Q: What surface does this nanobody cover on its target, a diguanylate cyclase from Gammaproteobacteria?

Target: MLDVDYFKRVNDKYGHTVGDMVLKNIALAVEASVRSSDALYRYGGEEFVVTLSGTCAEGAYQLAERIRKNVEALSFSSPKGLQARLSLGVATLQENESGEALFKRADAALYCAKRQGRNQTYRAE

Starting nanobody: QVQLVESGGGVVQPGRSLRLSCAASGSVSSIGTVGWYRQAPGKQRELVASILIVFNYKNYADSVKGRFTISRDNSKNTMYLQMNSLKPEDTAVYYCYAELKIRRRNIEDGLNGYWGQGTQVTVSS

Predicted starting complex, target first:
């Protein structure tokens, strides 16, 4: 689960048209980082969910870090100097765990990433 | 493509209930997220409730938590919003909303989503 850091500031400073362009480029970068068996969903205005099949906890963490770095490396031609960053929460399905419980653990991990300074990935315990 | 048709709006007294329905047709297997937005006169459109289908995970705006319930009948491709304990502040046009799973080939459709025509809900004595 991922969230765009300080996205309200982007909309406030540059307007919603620029904000939408930022989200589009983030979504493209995330989609390019995943496999055809993985899925990308928009969740809320600036949140995205990635589902990974057949992936262990370490593999999910490494992918999350690759996504975070790829988004941080994005260059925006207009407006000049615009920087996008993500906070990410990662959880791996446990035995007899529901999809709802898995999602809640990822959301809690995302909350921790945001509280601890943003632009980072937290693993659910 | 996806078409969404809302029904169930109307005029009710405070404290009463309404149930909104949204029927989806077209490429419904590609839908990743469904939900309801509302727009009161002079205000921006706001999220009311959503379901991330893959996890059956439901999200509610703080202003409606405990009063509104979102649900889905997958066999009928129909989503519902049960609105209990309605208040005058709930007066708005309610829009059904769907987003596709995000793929490179449908990135704009996946980000912009599909909207119904809207159904008016008016809460007044």
């Amino acid at each position: 689960m991922l969230d765009v850091d300080y996205f309200k500031r982007v909309n406030d400073k540059y307007g919603h048209t620029v904000g939408d362009m930022v989200l589009k480029n983030i979504a493209l970068a995330v989609e390019a980082s995943v496999r055809s068996s993985d899925a990308l969903y928009r969740y809320g205005g600036e949140e995205f969910v990635v589902t990974l099949s057949g992936t262990c906890a370490e593999g999910a963490y490494q992918l999350a870090e690759r996504i975070r770095k790829n988004v941080e490396a994005l260059s925006f031609s207009s407006p000049k100097g615009l920087q996008a960053r993500l906070s990410l929460g990662v959880a791996t399905l446990q035995e007899n765990e529901s999809g709802e419980a898995l999602f809640k653990r990822a959301d809690a991990a995302l909350y921790c990433a945001k509280r601890q300074g943003r632009n980072q990935t937290y693993r659910a315990e | 493509q996806v078409q969404l048709v809302e029904s169930g709006g109307g005029v009710v007294q405070p404290g009463r209930s309404l149930r909104l329905s949204c029927a989806a047709s077209g490429s419904v297997s590609s839908i990743g997220t469904v939900g309801w937005y509302r727009q009161a006169p002079g205000k921006q459109r706001e999220l009311v409730a959503s379901i991330l289908i893959v996890f059956n995970y439901k999200n509610y705006a703080d202003s409606v938590k405990g009063r509104f319930t979102i649900s889905r009948d997958n066999s009928k491709n129909t989503m519902y919003l049960q609105m209990n304990s309605l208040k005058p502040e709930d007066t708005a046009v309610y829009y059904c909303y769907a987003e596709l799973k995000i793929r490179r080939r449908n990135i704009e459709d996946g980000l912009n989503g599909y909207w119904g025509q809207g159904t008016q809900v008016t809460v007044s004595s």

A: It covers a patch of strands and the helices on either side. CDR2 lies over the target's Y41, Y43, V49 and F103, while CDR3 runs along L40 to R42 and reaches the helix carrying K24, A27 and E31. Numbering is sequential along each chain, not by an antibody scheme. The structures and all changes in binding are computed, not measured.

Q: What does the binder's Y57->W do in CDR2?

A: It is predicted to bind about as well as the start. Tyrosine packs against the target's Y43, F103 and K104; tryptophan trades K104 for E100 and hydrogen-bonds to Y43. Elsewhere, binder E99 loses its salt bridge to target R42. The start remains the running best.

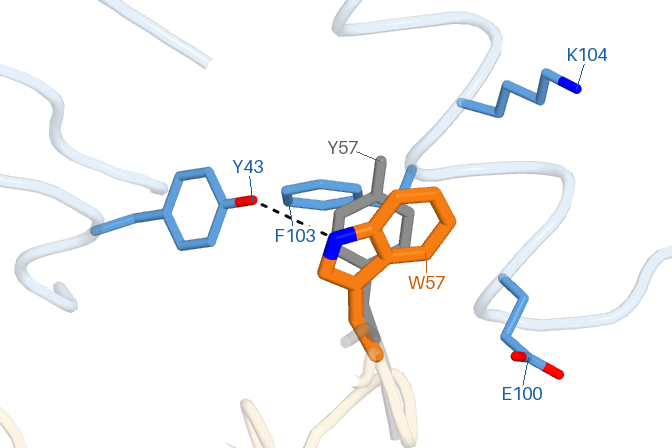
Y57->W beside target Y43, E100, F103 and K104, with the old side chain gray, the new one orange and target residues blue. Throughout, dashed lines are the polar contacts of just the one model drawn; a bond that most other predictions lack is treated as absent in the text.

Q: And F55->Y in CDR2 with K101->D in CDR3?

A: This candidate is predicted to bind worse and is dropped. Originally, F55 rests on the target's T51, G99 and F103, and K101 on Y41. The candidate has no reliable pose, so its contacts are unknown. A hydroxyl in a greasy site or the reversed charge could be responsible.

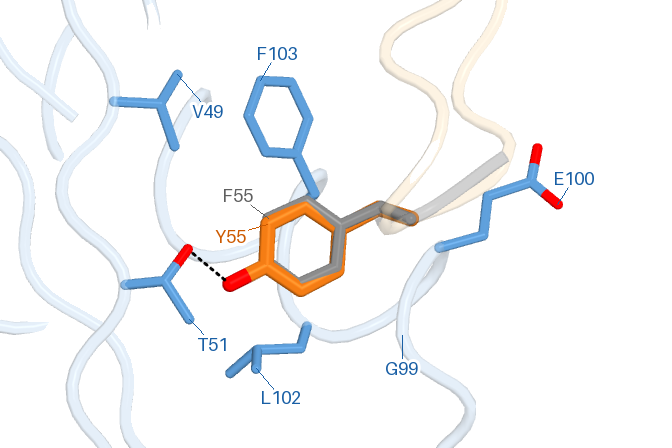
F55->Y among target V49, T51, G99, E100, L102 and F103.

Q: What about shortening an acid in CDR3, E108->D?

A: Predicted binding hardly moves, so E108 stays. Aspartate keeps the salt bridge to target K24 but no longer packs against it, and binder E99 again loses its bridge.

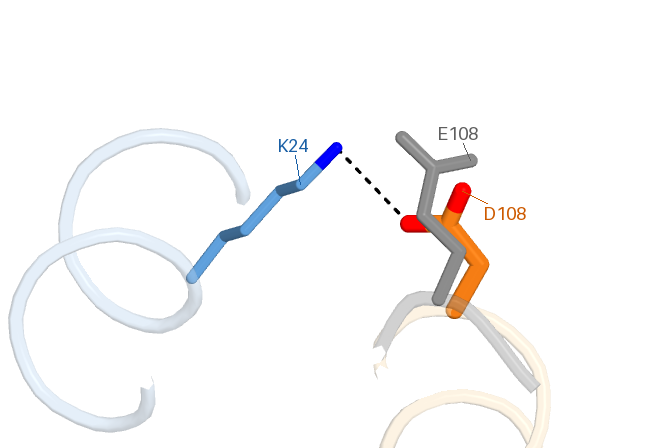
E108->D next to target K24.

Q: How does L52->F fare in CDR2?

A: It is predicted to bind better and becomes the running best. Phenylalanine meets the same target residues as leucine, Y41, Y43, V49 and F103, but its ring probably fills this aromatic patch more fully. Binder F55 also gains packing on target L102 and a backbone hydrogen bond with E100. Binder R104 picks up target L28, while the E99 bridge disappears.

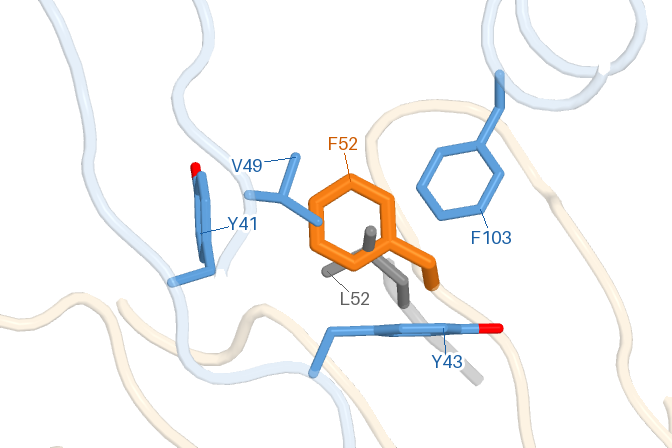
L52->F among target Y41, Y43, V49 and F103.

Q: With F52 in place, what does R103->S do in CDR3?

A: The candidate is predicted to bind much the same and is set aside. Neither side chain holds a steady contact with the target, though neighboring R104 slips off target L28.

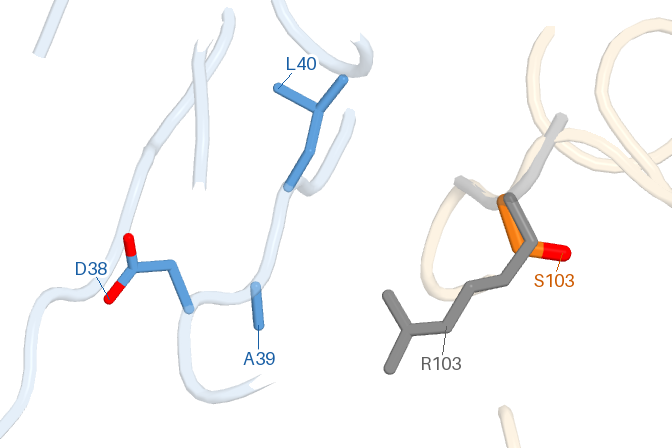
R103->S near target D38, A39 and L40.

Q: What about K101->R and I102->L together in CDR3?

A: The pair is predicted to bind better, and both join the running best. Lysine packs only on target Y41; arginine adds A39 and a hydrogen bond to the D38 backbone, which suits its long reach and multiple donors. Leucine keeps isoleucine's backbone hydrogen bond with target L40 and its packing on L40, Y41, R42 and F48.

Further along, binder I107, E108 and L111 gain contacts with the target helix, while R104 and E108 lose their salt bridges and R104 leaves L28. Neither swap appears alone, so the credit cannot be divided.

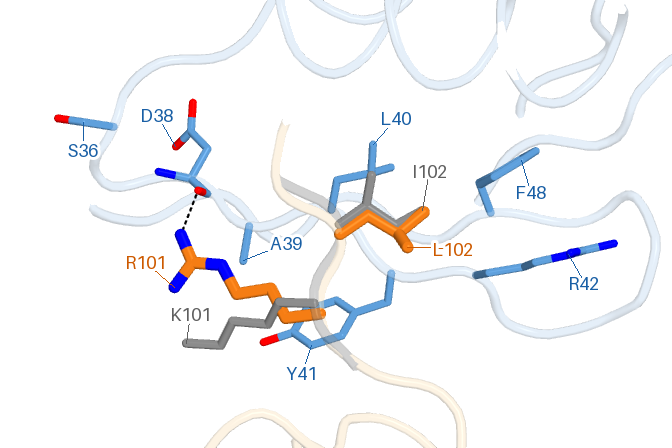
K101->R and I102->L beside target S36, D38, A39, L40, Y41, R42 and F48.

Q: And N56->R in CDR2?

A: Predicted binding is level with the running best, which keeps N56. Arginine could in principle pair with the target's E100, but like asparagine it only grazes it.

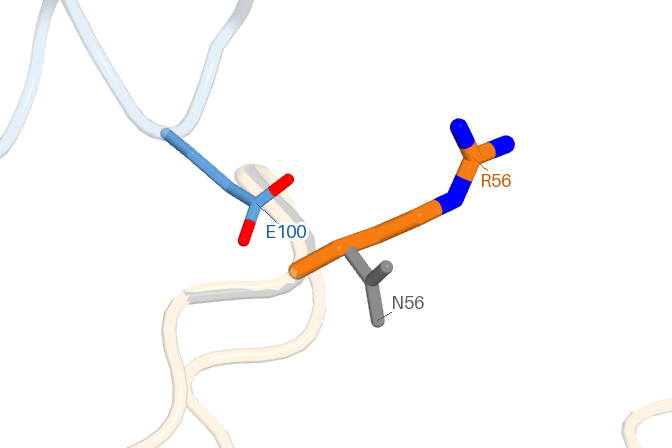
N56->R near target E100.

Q: What happens with E99->Y in CDR3?

A: This candidate is predicted to bind better and takes over as the running best. Glutamate, its salt bridge already gone, merely packs on target R42. Tyrosine packs on both R42 and Y43, and a ring plausibly suits a flat guanidinium group and an aromatic neighbor.

Binder T33 in CDR1 gains a hydrogen bond to the R42 backbone, and F52 reaches target T51. Binder L102 loses its contact with R42, and I107 with E31, while E108 trades a backbone hydrogen bond to K24 for packing.

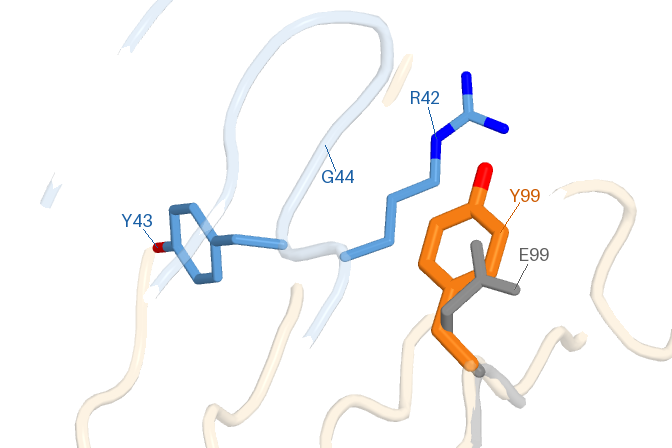
E99->Y beside target R42, Y43 and G44.

Q: What if CDR3 takes R104->A?

A: It is predicted to bind about equally and is not kept. In the running best, arginine is back on target L28 and salt-bridged to E31; alanine scarcely reaches either. That bridge seems to contribute little, perhaps because water competes for both charges.

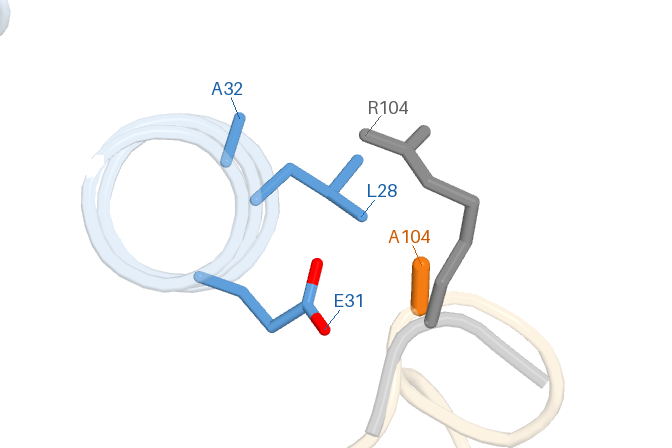
R104->A near target L28, E31 and A32.

Q: And R104->A combined with N106->Y, also in CDR3?

A: Again, predicted binding is essentially unchanged, and neither is kept. Alanine gives up the same hold on target L28 and E31, and position 106 makes no lasting contact with either side chain.

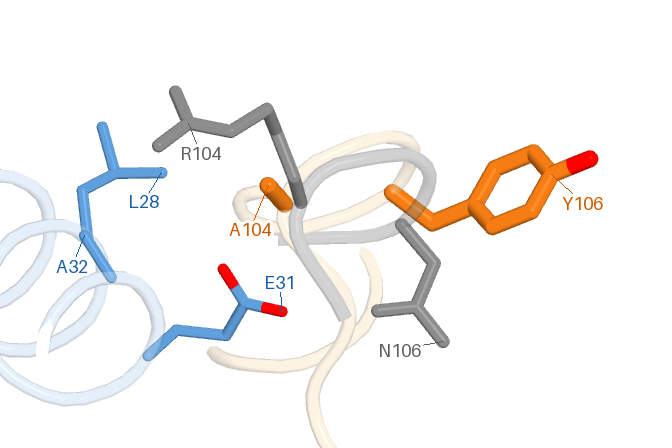
R104->A and N106->Y, with target L28, E31 and A32.

Q: How about Y99->P with R101->E in CDR3?

A: The pair is predicted to bind far worse and is discarded. Proline loses tyrosine's contact with target Y43 and only brushes R42. Glutamate still packs on A39 and Y41 but cannot donate arginine's hydrogen bond to the D38 backbone. Binder T33 loses its hydrogen bond too, although R103 gains one to the backbone of target S36.

Proline may distort the loop, and an acid near target D38 may be repelled. The earlier K101->D candidate fits that second idea, but both carry another swap.

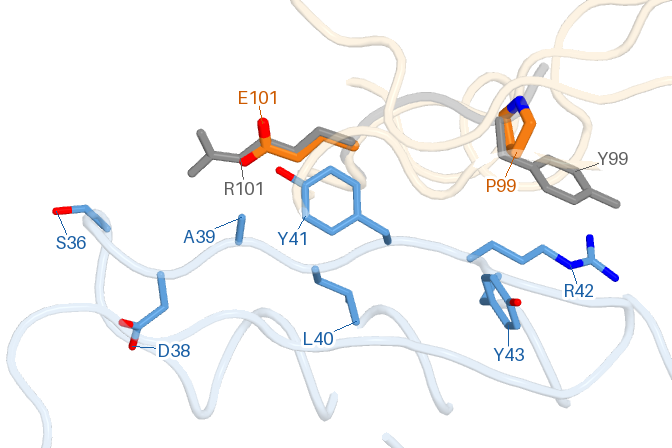
Y99->P and R101->E beside target S36 and D38 through Y43.

Q: What does V28->T in CDR1 do alongside R104->A?

A: This candidate is predicted to bind on a par with the running best, which stands. Position 28 has no steady contact before or after. Alanine again largely lets go of target L28 and E31, and binder Y99 loses its packing on Y43.

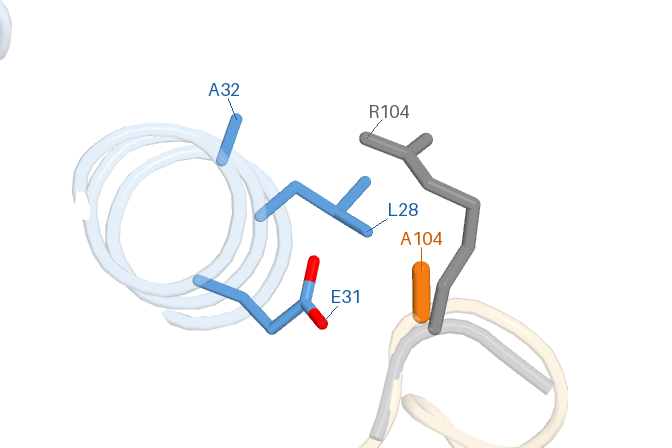
R104->A with target L28, E31 and A32.

Q: And V54->K in CDR2?

A: No real change in binding is predicted, so valine stays. It packs on target Y41, whereas lysine leaves that ring and just skims T51. The valine contact appears dispensable.

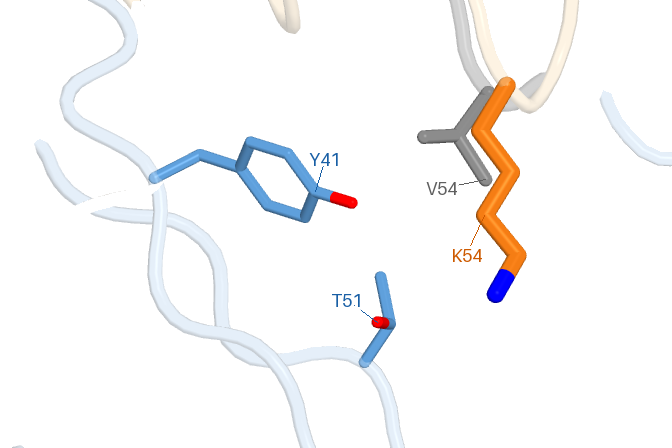
V54->K near target Y41 and T51.

Q: What about N106->Y alone?

A: It is predicted to bind about the same and is left out. Neither residue settles on the target. Binder T33 loses its hydrogen bond to R42, which the local contacts do not explain.

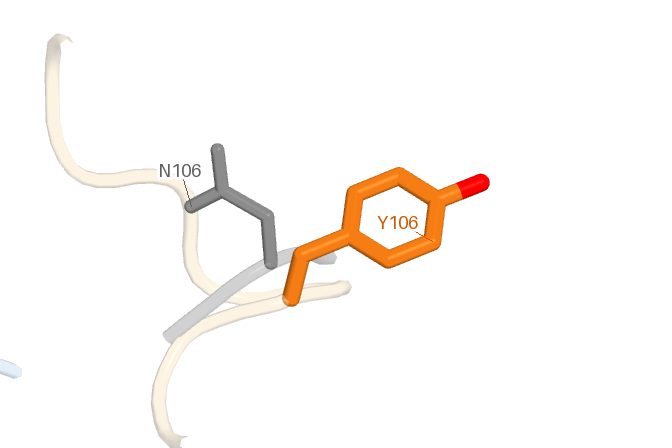
N106->Y, with no target residue close enough to draw.

Q: And V28->T alone?

A: Predicted binding holds steady, and V28 stays. Neither valine nor the similarly shaped, more polar threonine engages the target consistently.

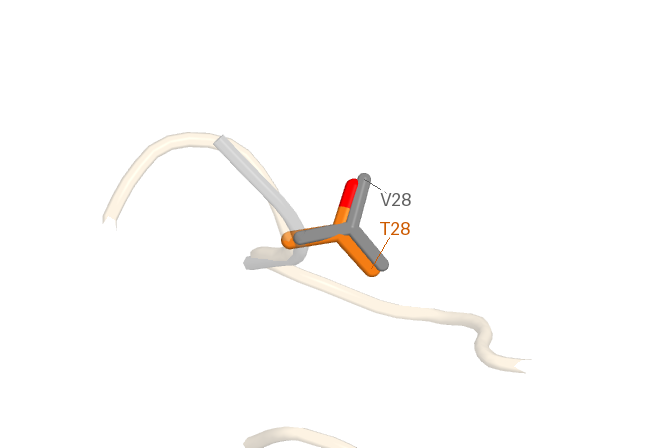
V28->T, with no target residue within drawing range.

Q: Which design comes out best overall?

A: The one carrying L52->F, E99->Y, K101->R and I102->L. It is predicted to bind far better than the start, with a confidently modelled interface.

Final nanobody: QVQLVESGGGVVQPGRSLRLSCAASGSVSSIGTVGWYRQAPGKQRELVASIFIVFNYKNYADSVKGRFTISRDNSKNTMYLQMNSLKPEDTAVYYCYAYLRLRRRNIEDGLNGYWGQGTQVTVSS

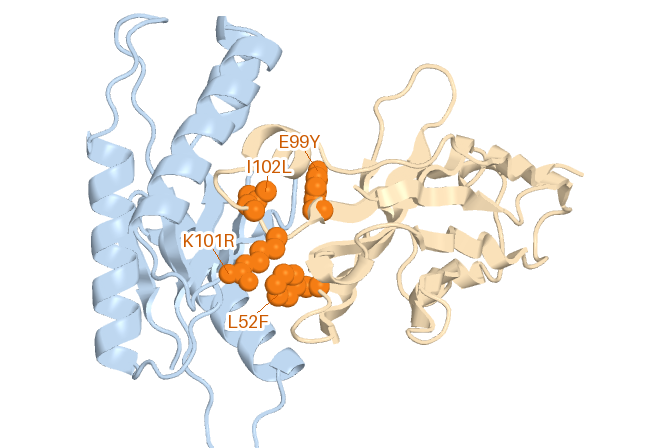
The final complex, with the target pale blue, the binder pale orange and side chains that differ from the start as orange spheres.

Q: So what does this target want from a binder?

A: The predictions favor aromatic packing at the center: phenylalanine at binder position 52 against target Y41, Y43, V49 and F103, and tyrosine at 99 against R42 and Y43. Binder F55 and Y57 extend the cover over target F103.

Along the target strand, they favor arginine at 101, bonding to the D38 backbone, together with leucine at 102, which pairs with the L40 backbone and packs on F48. Binder I107 and L111 supply nonpolar contact with the helix around A27, though neither is varied. Either acid serves at 108, opposite target K24.

The swaps at binder positions 28, 54, 56, 103, 104 and 106 make little predicted difference, even when a salt bridge is lost. The predictions disfavor an acid at 101 combined with either proline at 99 or tyrosine at 55, without showing which swap does the harm.